Student: The target is prephenate dehydratase from Burkholderiales, with this sequence: MLDFVTLGPQGSNHQLVTERYLRFHGLQGQGSIDLVEDFEEAAERVLDRRCDFLVQCAVHPATMATVARYREGLYVVDTFISPSRDLAVIRDRRVAQPRGLALMAPTEGYVRPGRWGEVTHMPTVMAVADGLRDGRVSRGLTYAFLADEEPWRFVVDEFIGSVDDAWIVYGRERVSDGSIVAWPRSPAATMYRRLQAAEDRR

The starting design is a 72-residue minibinder: GGGNLSEAEKKRRIDALEDDFIVRVNAISARVDDQVANSDGADVDAIIAAGQAELDRLYASFQQQVAAVRNS

Predicted complex (target, then binder):
């Protein structure tokens, strides 16, 4: 009925957030979520009418290219705020002396330099989780749910939490006529009115 | 033959095995940490290797016990 496409693999941040979005709109029984390996394929599925909507994190490296390449036919139809999956520094209890910390390079700033020893870079947050599961990694910065799935094996050494992100929904039908489309009663709008009231009372 | 434990009883026993594994792993890890902290450095690699071997044996025993419960 309503078909959404977003970045995989299964268990990805994009899948989680897209599921939240569907639930927020009451669409969990009426929509499907297709997972793809890149946003070029995702955009083409929407343009070919194989999917109806694309969901993308605004800060994903491919987002600028998605907007620019498909500017005629693929339109931003919604934006929203959602946290990502919780991250944590996780170790494998089966290793007597874990060494270093595996992480995806962009997440390196979430930990104090040198706290967990030498940093090794991996291509994705999920690759770190897979490395822990396979025994190739003894300590890694990855999804906190790993410790919930196998608490006998995986321990949280440092809880990081999630980061609030901006998310973009694209579709085939343009919603803007060239004018701003925004949330007029957003929490930010309330903050603006409060600050203006304070300035007027001076 | 055949199994004579319910699925609920299997889960209860596996949960108990997992809890015991955690206790034993934590004890080994704490001892290894103490040995490393008290070492003058010359024996650190040997201490870690011995602790790792102990953990490997514990894990193998744990896996056998879980398999035995599942096959009950």
């Amino acid at each position: 009925m309503l078909d959404f496409v977003t970045l995989g693999p299964q268990g990805s941040n994009h899948q989680l957030v897209t599921e939240r979005y569907l639930r927020f709109h009451g669409l969990q029984g009426q929509g499907s979520i297709d997972l793809v390996e890149d946003f070029e394929e995702a955009a083409e599925r929407v343009l070919d009418r194989r999917c109806d909507f694309l969901v993308q994190c605004a800060v994903h490296p491919a987002t600028m290219a998605t907007v620019a390449r498909y500017r005629e036919g693929l339109y931003v139809v919604d934006t929203f705020i959602s946290p990502s999956r919780d991250l944590a520094v996780i170790r494998d209890r089966r290793v007597a002396q874990p060494r270093g910390l595996a992480l995806m390079a962009p997440t390196e700033g979430y930990v104090r330099p040198g706290r967990w020893g030498e940093v090794t870079h991996m291509p994705t947050v999920m690759a770190v989780a897979d490395g822990l599961r396979d025994g190739r990694v003894s300590r890694g910065l990855t999804y906190a749910f790993l410790a919930d799935e196998e608490p006998w094996r995986f321990v949280v050494d440092e809880f990081i939490g999630s980061v609030d992100d901006a998310w973009i929904v694209y579709g085939r039908e343009r919603v803007s006529d060239g004018s701003i489309v925004a949330w007029p009663r957003s929490p930010a709008a309330t903050m603006y009115r409060r600050l203006q009231a304070a300035e007027d009372r001076r | 033959g055949g199994g004579n434990l319910s699925e609920a009883e299997k889960k209860r026993r596996i949960d108990a095995l997992e809890d015991d594994f955690i206790v034993r792993v934590n004890a080994i890890s704490a001892r290894v940490d103490d040995q490393v902290a008290n070492s003058d450095g010359a024996d650190v690699d040997a201490i870690i290797a011995a602790g790792q071997a102990e953990l490997d044996r514990l894990y193998a025993s744990f896996q056998q016990q879980v398999a035995a419960v599942r096959n009950s």

Where do the two meet?

Tutor: On target loops that present Arg93, Arg94, Val95, Ala96, Gln97, Arg99, Pro151 and Trp152. The binder's first helix faces target Arg93 and Trp152, while its second lies against target Arg94, Ala96, Gln97 and Trp152. Every structure and every effect on binding here comes from computation, not experiment.

Student: Take the starting design as the reference, to be replaced whenever a mutant beats it. Is binding worse or better with p.Glu18Met?

Tutor: Worse, by prediction. Binder Glu18, on the first helix, rests against target Trp152, whereas the methionine mutant has no reliable placement on the target. A nonpolar side chain might seem a natural neighbour for an aromatic ring, and the contacts do not explain why it fares worse.

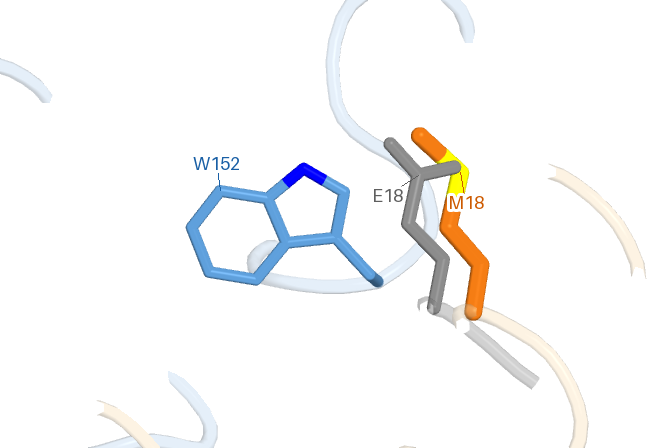
The p.Glu18Met change beside target Trp152, with the old side chain gray, the new one orange and the target blue. The close-ups each come from a single predicted structure, whose polar contacts are dashed; the description keeps to bonds found in a majority of the models.

Student: Predict the direction in which p.Asn26Asp shifts affinity.

Tutor: Upward; predicted affinity rises sharply. Binder Asn26, on the first helix, forms a hydrogen bond with target Arg93, and aspartate makes a salt bridge there instead. It has nearly the same shape but carries a negative charge, which probably lets it attract the arginine without disturbing the fit. This mutant becomes the reference.

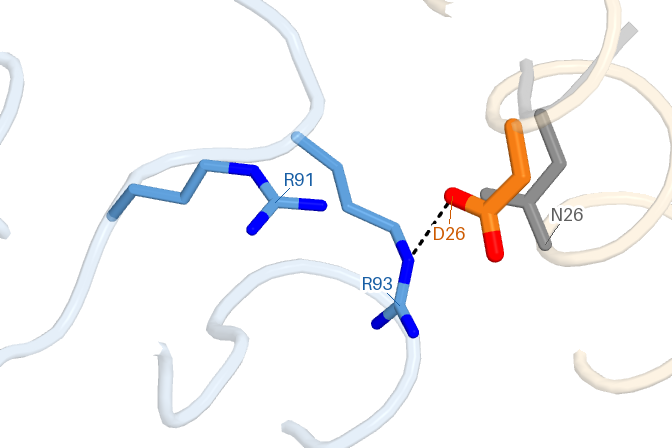
The p.Asn26Asp change with target Arg91 and Arg93.

Student: Would the p.Ile22Leu mutant be a stronger or a weaker candidate?

Tutor: Much weaker, the prediction suggests. Binder Ile22, on the first helix, nestles against both Arg93 and Trp152 of the target; with leucine, no convincing bound arrangement emerges. The two side chains are equal in size and both nonpolar, so the position of the branch may be what matters.

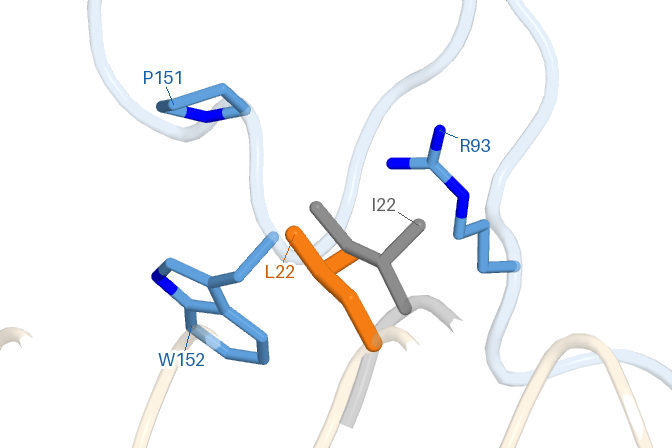
The p.Ile22Leu change with target Arg93, Pro151 and Trp152.

Student: How would you describe the impact of p.Asp26Tyr on binding?

Tutor: Strongly negative, as computed. Binder Asp26 pairs with target Arg93, and the tyrosine mutant cannot be placed with confidence. An aromatic ring can stack on arginine, but here giving up the charge and adding bulk seems a poor trade.

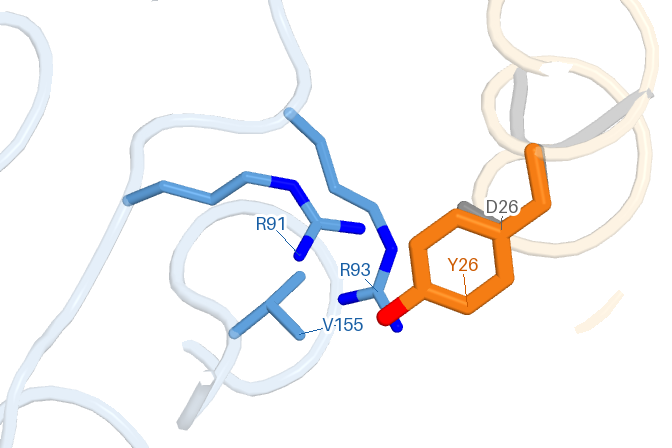
The p.Asp26Tyr mutant laid onto the earlier design's pose, with target Arg91, Arg93 and Val155.

Student: Suppose p.Phe62Val were present. Would this become a poorer binder?

Tutor: Yes, a far poorer one is predicted. Binder Phe62 reaches from the second helix to lie against target Trp152, while valine keeps no consistent contact with the target. Valine is also hydrophobic, but is probably too short to span the gap.

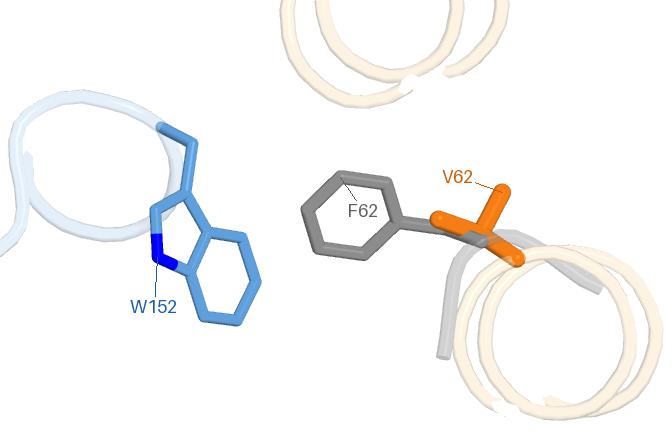
The p.Phe62Val change with target Trp152.

Student: Label p.Ile22Trp as gain, loss or neutral for binding.

Tutor: A large predicted loss. Binder Ile22 fits against target Arg93 and Trp152, but with tryptophan the binder's position is uncertain. The double ring may crowd the site, although the leucine result suggests that shape counts as well as volume.

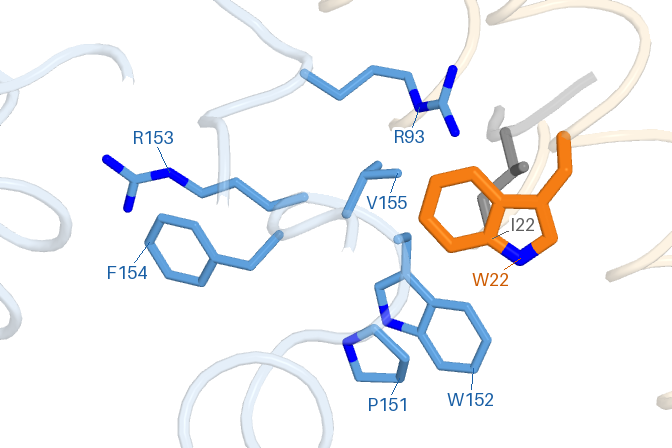
The p.Ile22Trp change with target Arg93, Pro151, Trp152, Arg153, Phe154 and Val155.

Student: Is binding worse or better with p.Val25Lys?

Tutor: Far worse, in the model. Binder Val25, on the first helix, offers target Arg93 a small nonpolar surface to lean on. The lysine mutant yields no dependable complex, plausibly because a long, positively charged side chain is unwelcome beside an arginine.

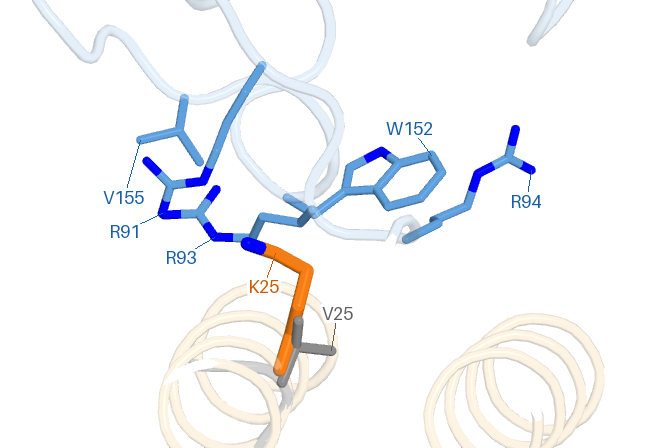
The p.Val25Lys mutant laid onto the earlier design's pose, with target Arg91, Arg93, Arg94, Trp152 and Val155.

Student: Which way does p.Ile22Arg shift affinity?

Tutor: Downward; affinity is expected to drop. Like isoleucine, binder Arg22 lies against target Arg93 and Trp152, but it also brings its positive charge close to that of Arg93. Its hydrocarbon stem may preserve some of the packing while repulsion counts against it.

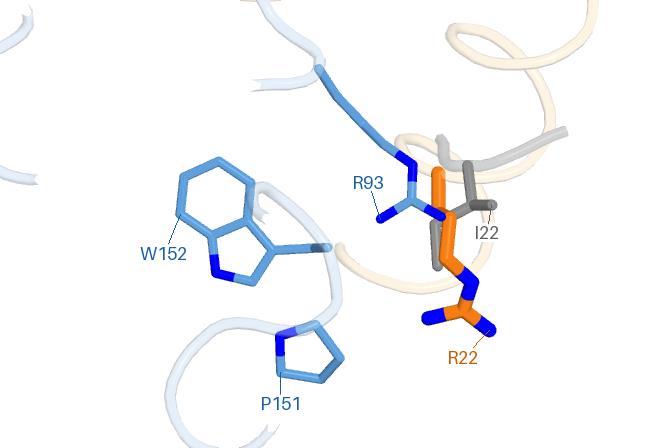
The p.Ile22Arg change with target Arg93, Pro151 and Trp152.

Student: Would p.Leu55Ser make a stronger or a weaker candidate?

Tutor: Stronger, it seems from the prediction. Binder Leu55, on the second helix, sits against target Ala96, whereas serine only grazes target Arg94 and Ala96. Binder Gln52 also loses its packing against Ala96. These thinner contacts do not explain the improvement; perhaps leucine is an awkward fit. The reference now carries p.Asn26Asp + p.Leu55Ser.

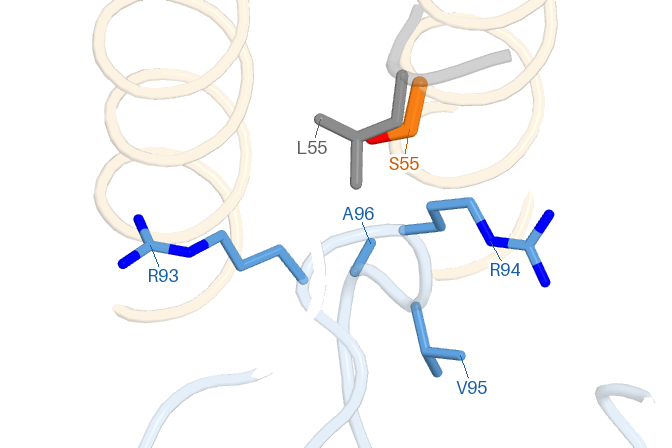
The p.Leu55Ser change with target Arg93, Arg94, Val95 and Ala96.

Student: What is the impact of p.Glu18Asp on binding?

Tutor: Very negative, according to the prediction. Binder Glu18 lies against target Trp152, but aspartate holds no lasting contact, and the binder sits differently on the target. Aspartate keeps the charge and loses reach, while methionine keeps the reach and loses the charge, so this position may need both.

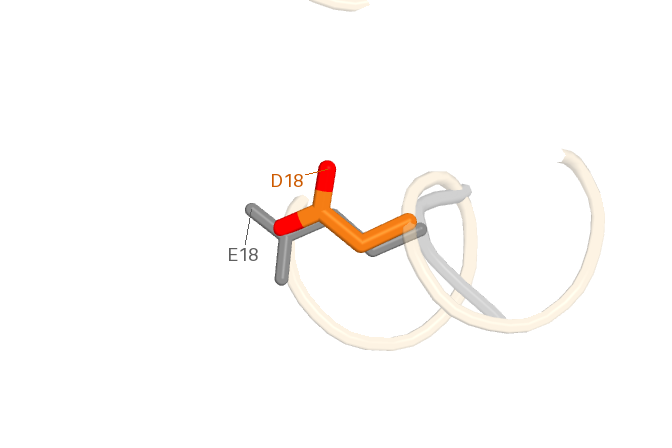
The p.Glu18Asp change with the old binder laid onto the new pose and no target residue near enough to be drawn.

Student: Suppose the binder carried p.Gln52Ile. Would it bind more poorly?

Tutor: Yes, much more poorly, as modelled. Binder Gln52, on the second helix, hydrogen-bonds to the backbone of target Arg94 and Ala96. An isoleucine side chain cannot do that, and the mutant has no trustworthy bound position. The glutamine's amide probably anchors this helix to the exposed backbone of the loop.

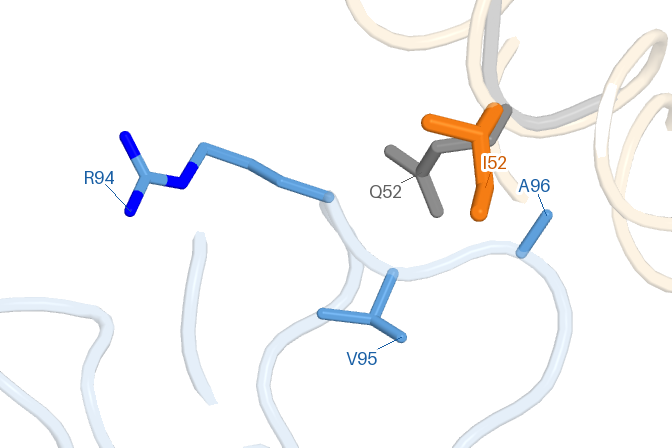
The p.Gln52Ile mutant laid onto the earlier design's pose, with target Arg94, Val95 and Ala96.

Student: Is p.Val32Tyr a gain, a loss or neutral?

Tutor: A large computed loss. Binder Val32, on the first helix, just brushes target Ala96 and Gln97, and tyrosine brushes only Gln97. Elsewhere, hydrogen bonds appear from binder Asp33 to target Gln97 and from binder Tyr59 to target Arg94. The contacts leave this loss unexplained, and show that added hydrogen bonds need not mean a better design.

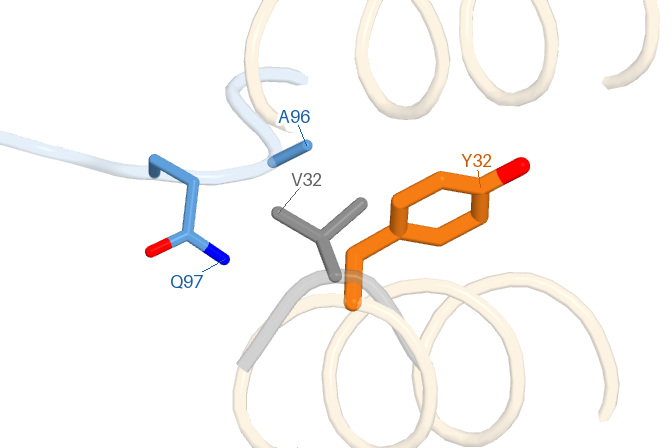
The p.Val32Tyr change with target Ala96 and Gln97.

Student: Is binding worse or better with p.Asp33Glu?

Tutor: Neither; predicted binding is about the same. Binder Asp33, on the first helix, makes only glancing contact with target Gln97, and glutamate has no regular partner. A change that keeps the charge at the rim of the interface probably has little to disturb. The reference keeps Asp33.

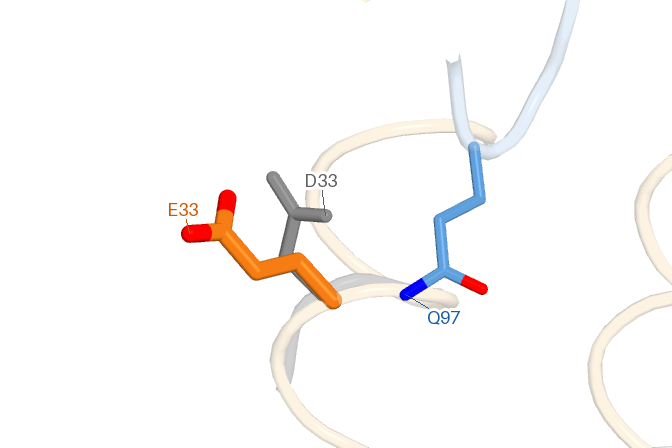
The p.Asp33Glu change with target Gln97.

Student: Predict which way p.Ser55Ile moves affinity.

Tutor: Upward; computed affinity rises. Where binder Ser55 hardly reaches target Arg94 and Ala96, isoleucine settles against both. Binder Gln52 regains its packing against Ala96, and binder Tyr59 makes its hydrogen bond to Arg94. Since serine beats leucine and isoleucine beats serine, the advantage probably lies in shape more than in hydrophobicity alone. This mutant becomes the reference.

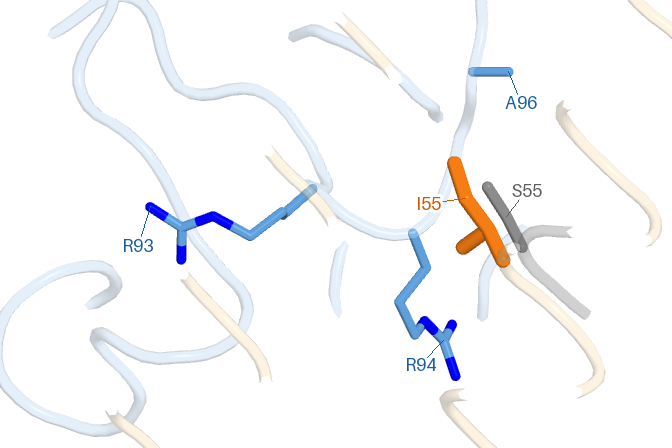
The p.Ser55Ile change with target Arg93, Arg94 and Ala96.

Student: Would the p.Ile55Trp mutant be a stronger or a weaker candidate?

Tutor: Far weaker, by prediction. Binder Ile55 tucks against target Arg94 and Ala96, while the tryptophan mutant finds no clear way to sit on the target. The space beside this loop may be too tight for so large a ring.

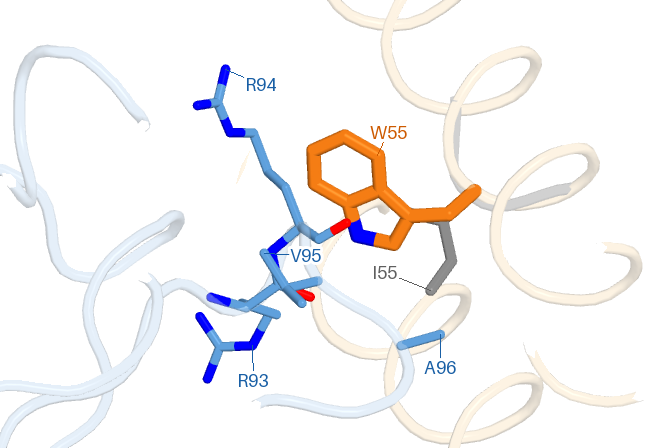
The p.Ile55Trp mutant laid onto the earlier design's pose, with target Arg93, Arg94, Val95 and Ala96.

Student: How would you describe the impact of p.Asp26Pro?

Tutor: Strongly negative for predicted binding. Proline still touches target Arg93, but the salt bridge of binder Asp26 is gone. Proline also lacks a backbone amide hydrogen and may distort the helix, so both effects could contribute.

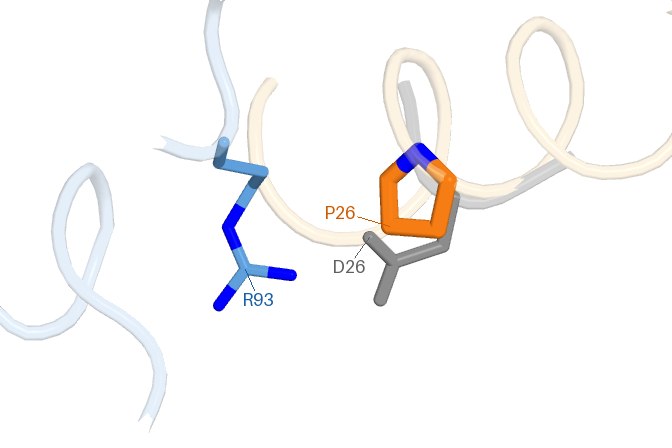
The p.Asp26Pro change with target Arg93.

Student: Which design comes out best overall?

Tutor: The one carrying p.Asn26Asp + p.Leu55Ile relative to the start. It is predicted to bind far better than the starting design, and its interface is modelled with confidence.

Its sequence is: GGGNLSEAEKKRRIDALEDDFIVRVDAISARVDDQVANSDGADVDAIIAAGQAEIDRLYASFQQQVAAVRNS

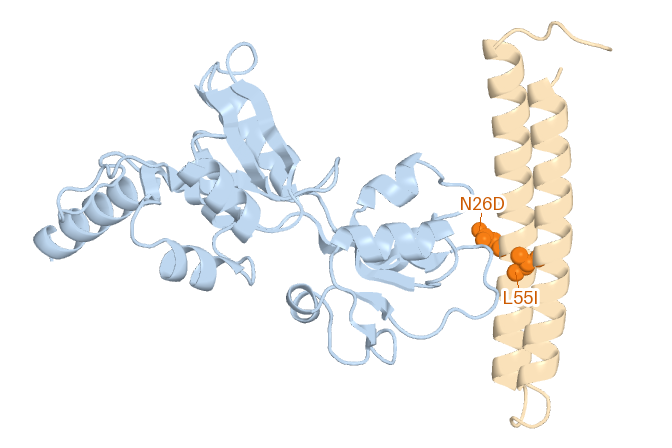
The whole final complex, with the target pale blue, the binder pale orange and the side chains from p.Asn26Asp + p.Leu55Ile as orange spheres.

Student: So what does this target want from a binder?

Tutor: Around target Arg93, the predictions favor a short, negatively charged partner, binder Asp26, supported by the compact, branched side chains of Ile22 and Val25. Around target Trp152, they favor the reach of binder Glu18 and the ring of Phe62, with Ile22 serving both spots. Along the target loop at Arg94 and Ala96, they favor binder Gln52 for hydrogen bonds to the backbone and Ile55 for packing. Binder Phe21 also meets target Trp152, Ile48 meets Gln97, and Tyr59 meets Arg94 and Trp152, though no mutant tests those positions.

The predictions argue against positive charge at binder positions 22 and 25, shorter side chains at 18 and 62, and losing the amide at 52. They also disfavor proline at 26 and bulky rings at 22, 26, 32 and 55. Nor should leucine be treated as a stand-in for isoleucine: at both 22 and 55, the predictions favor isoleucine.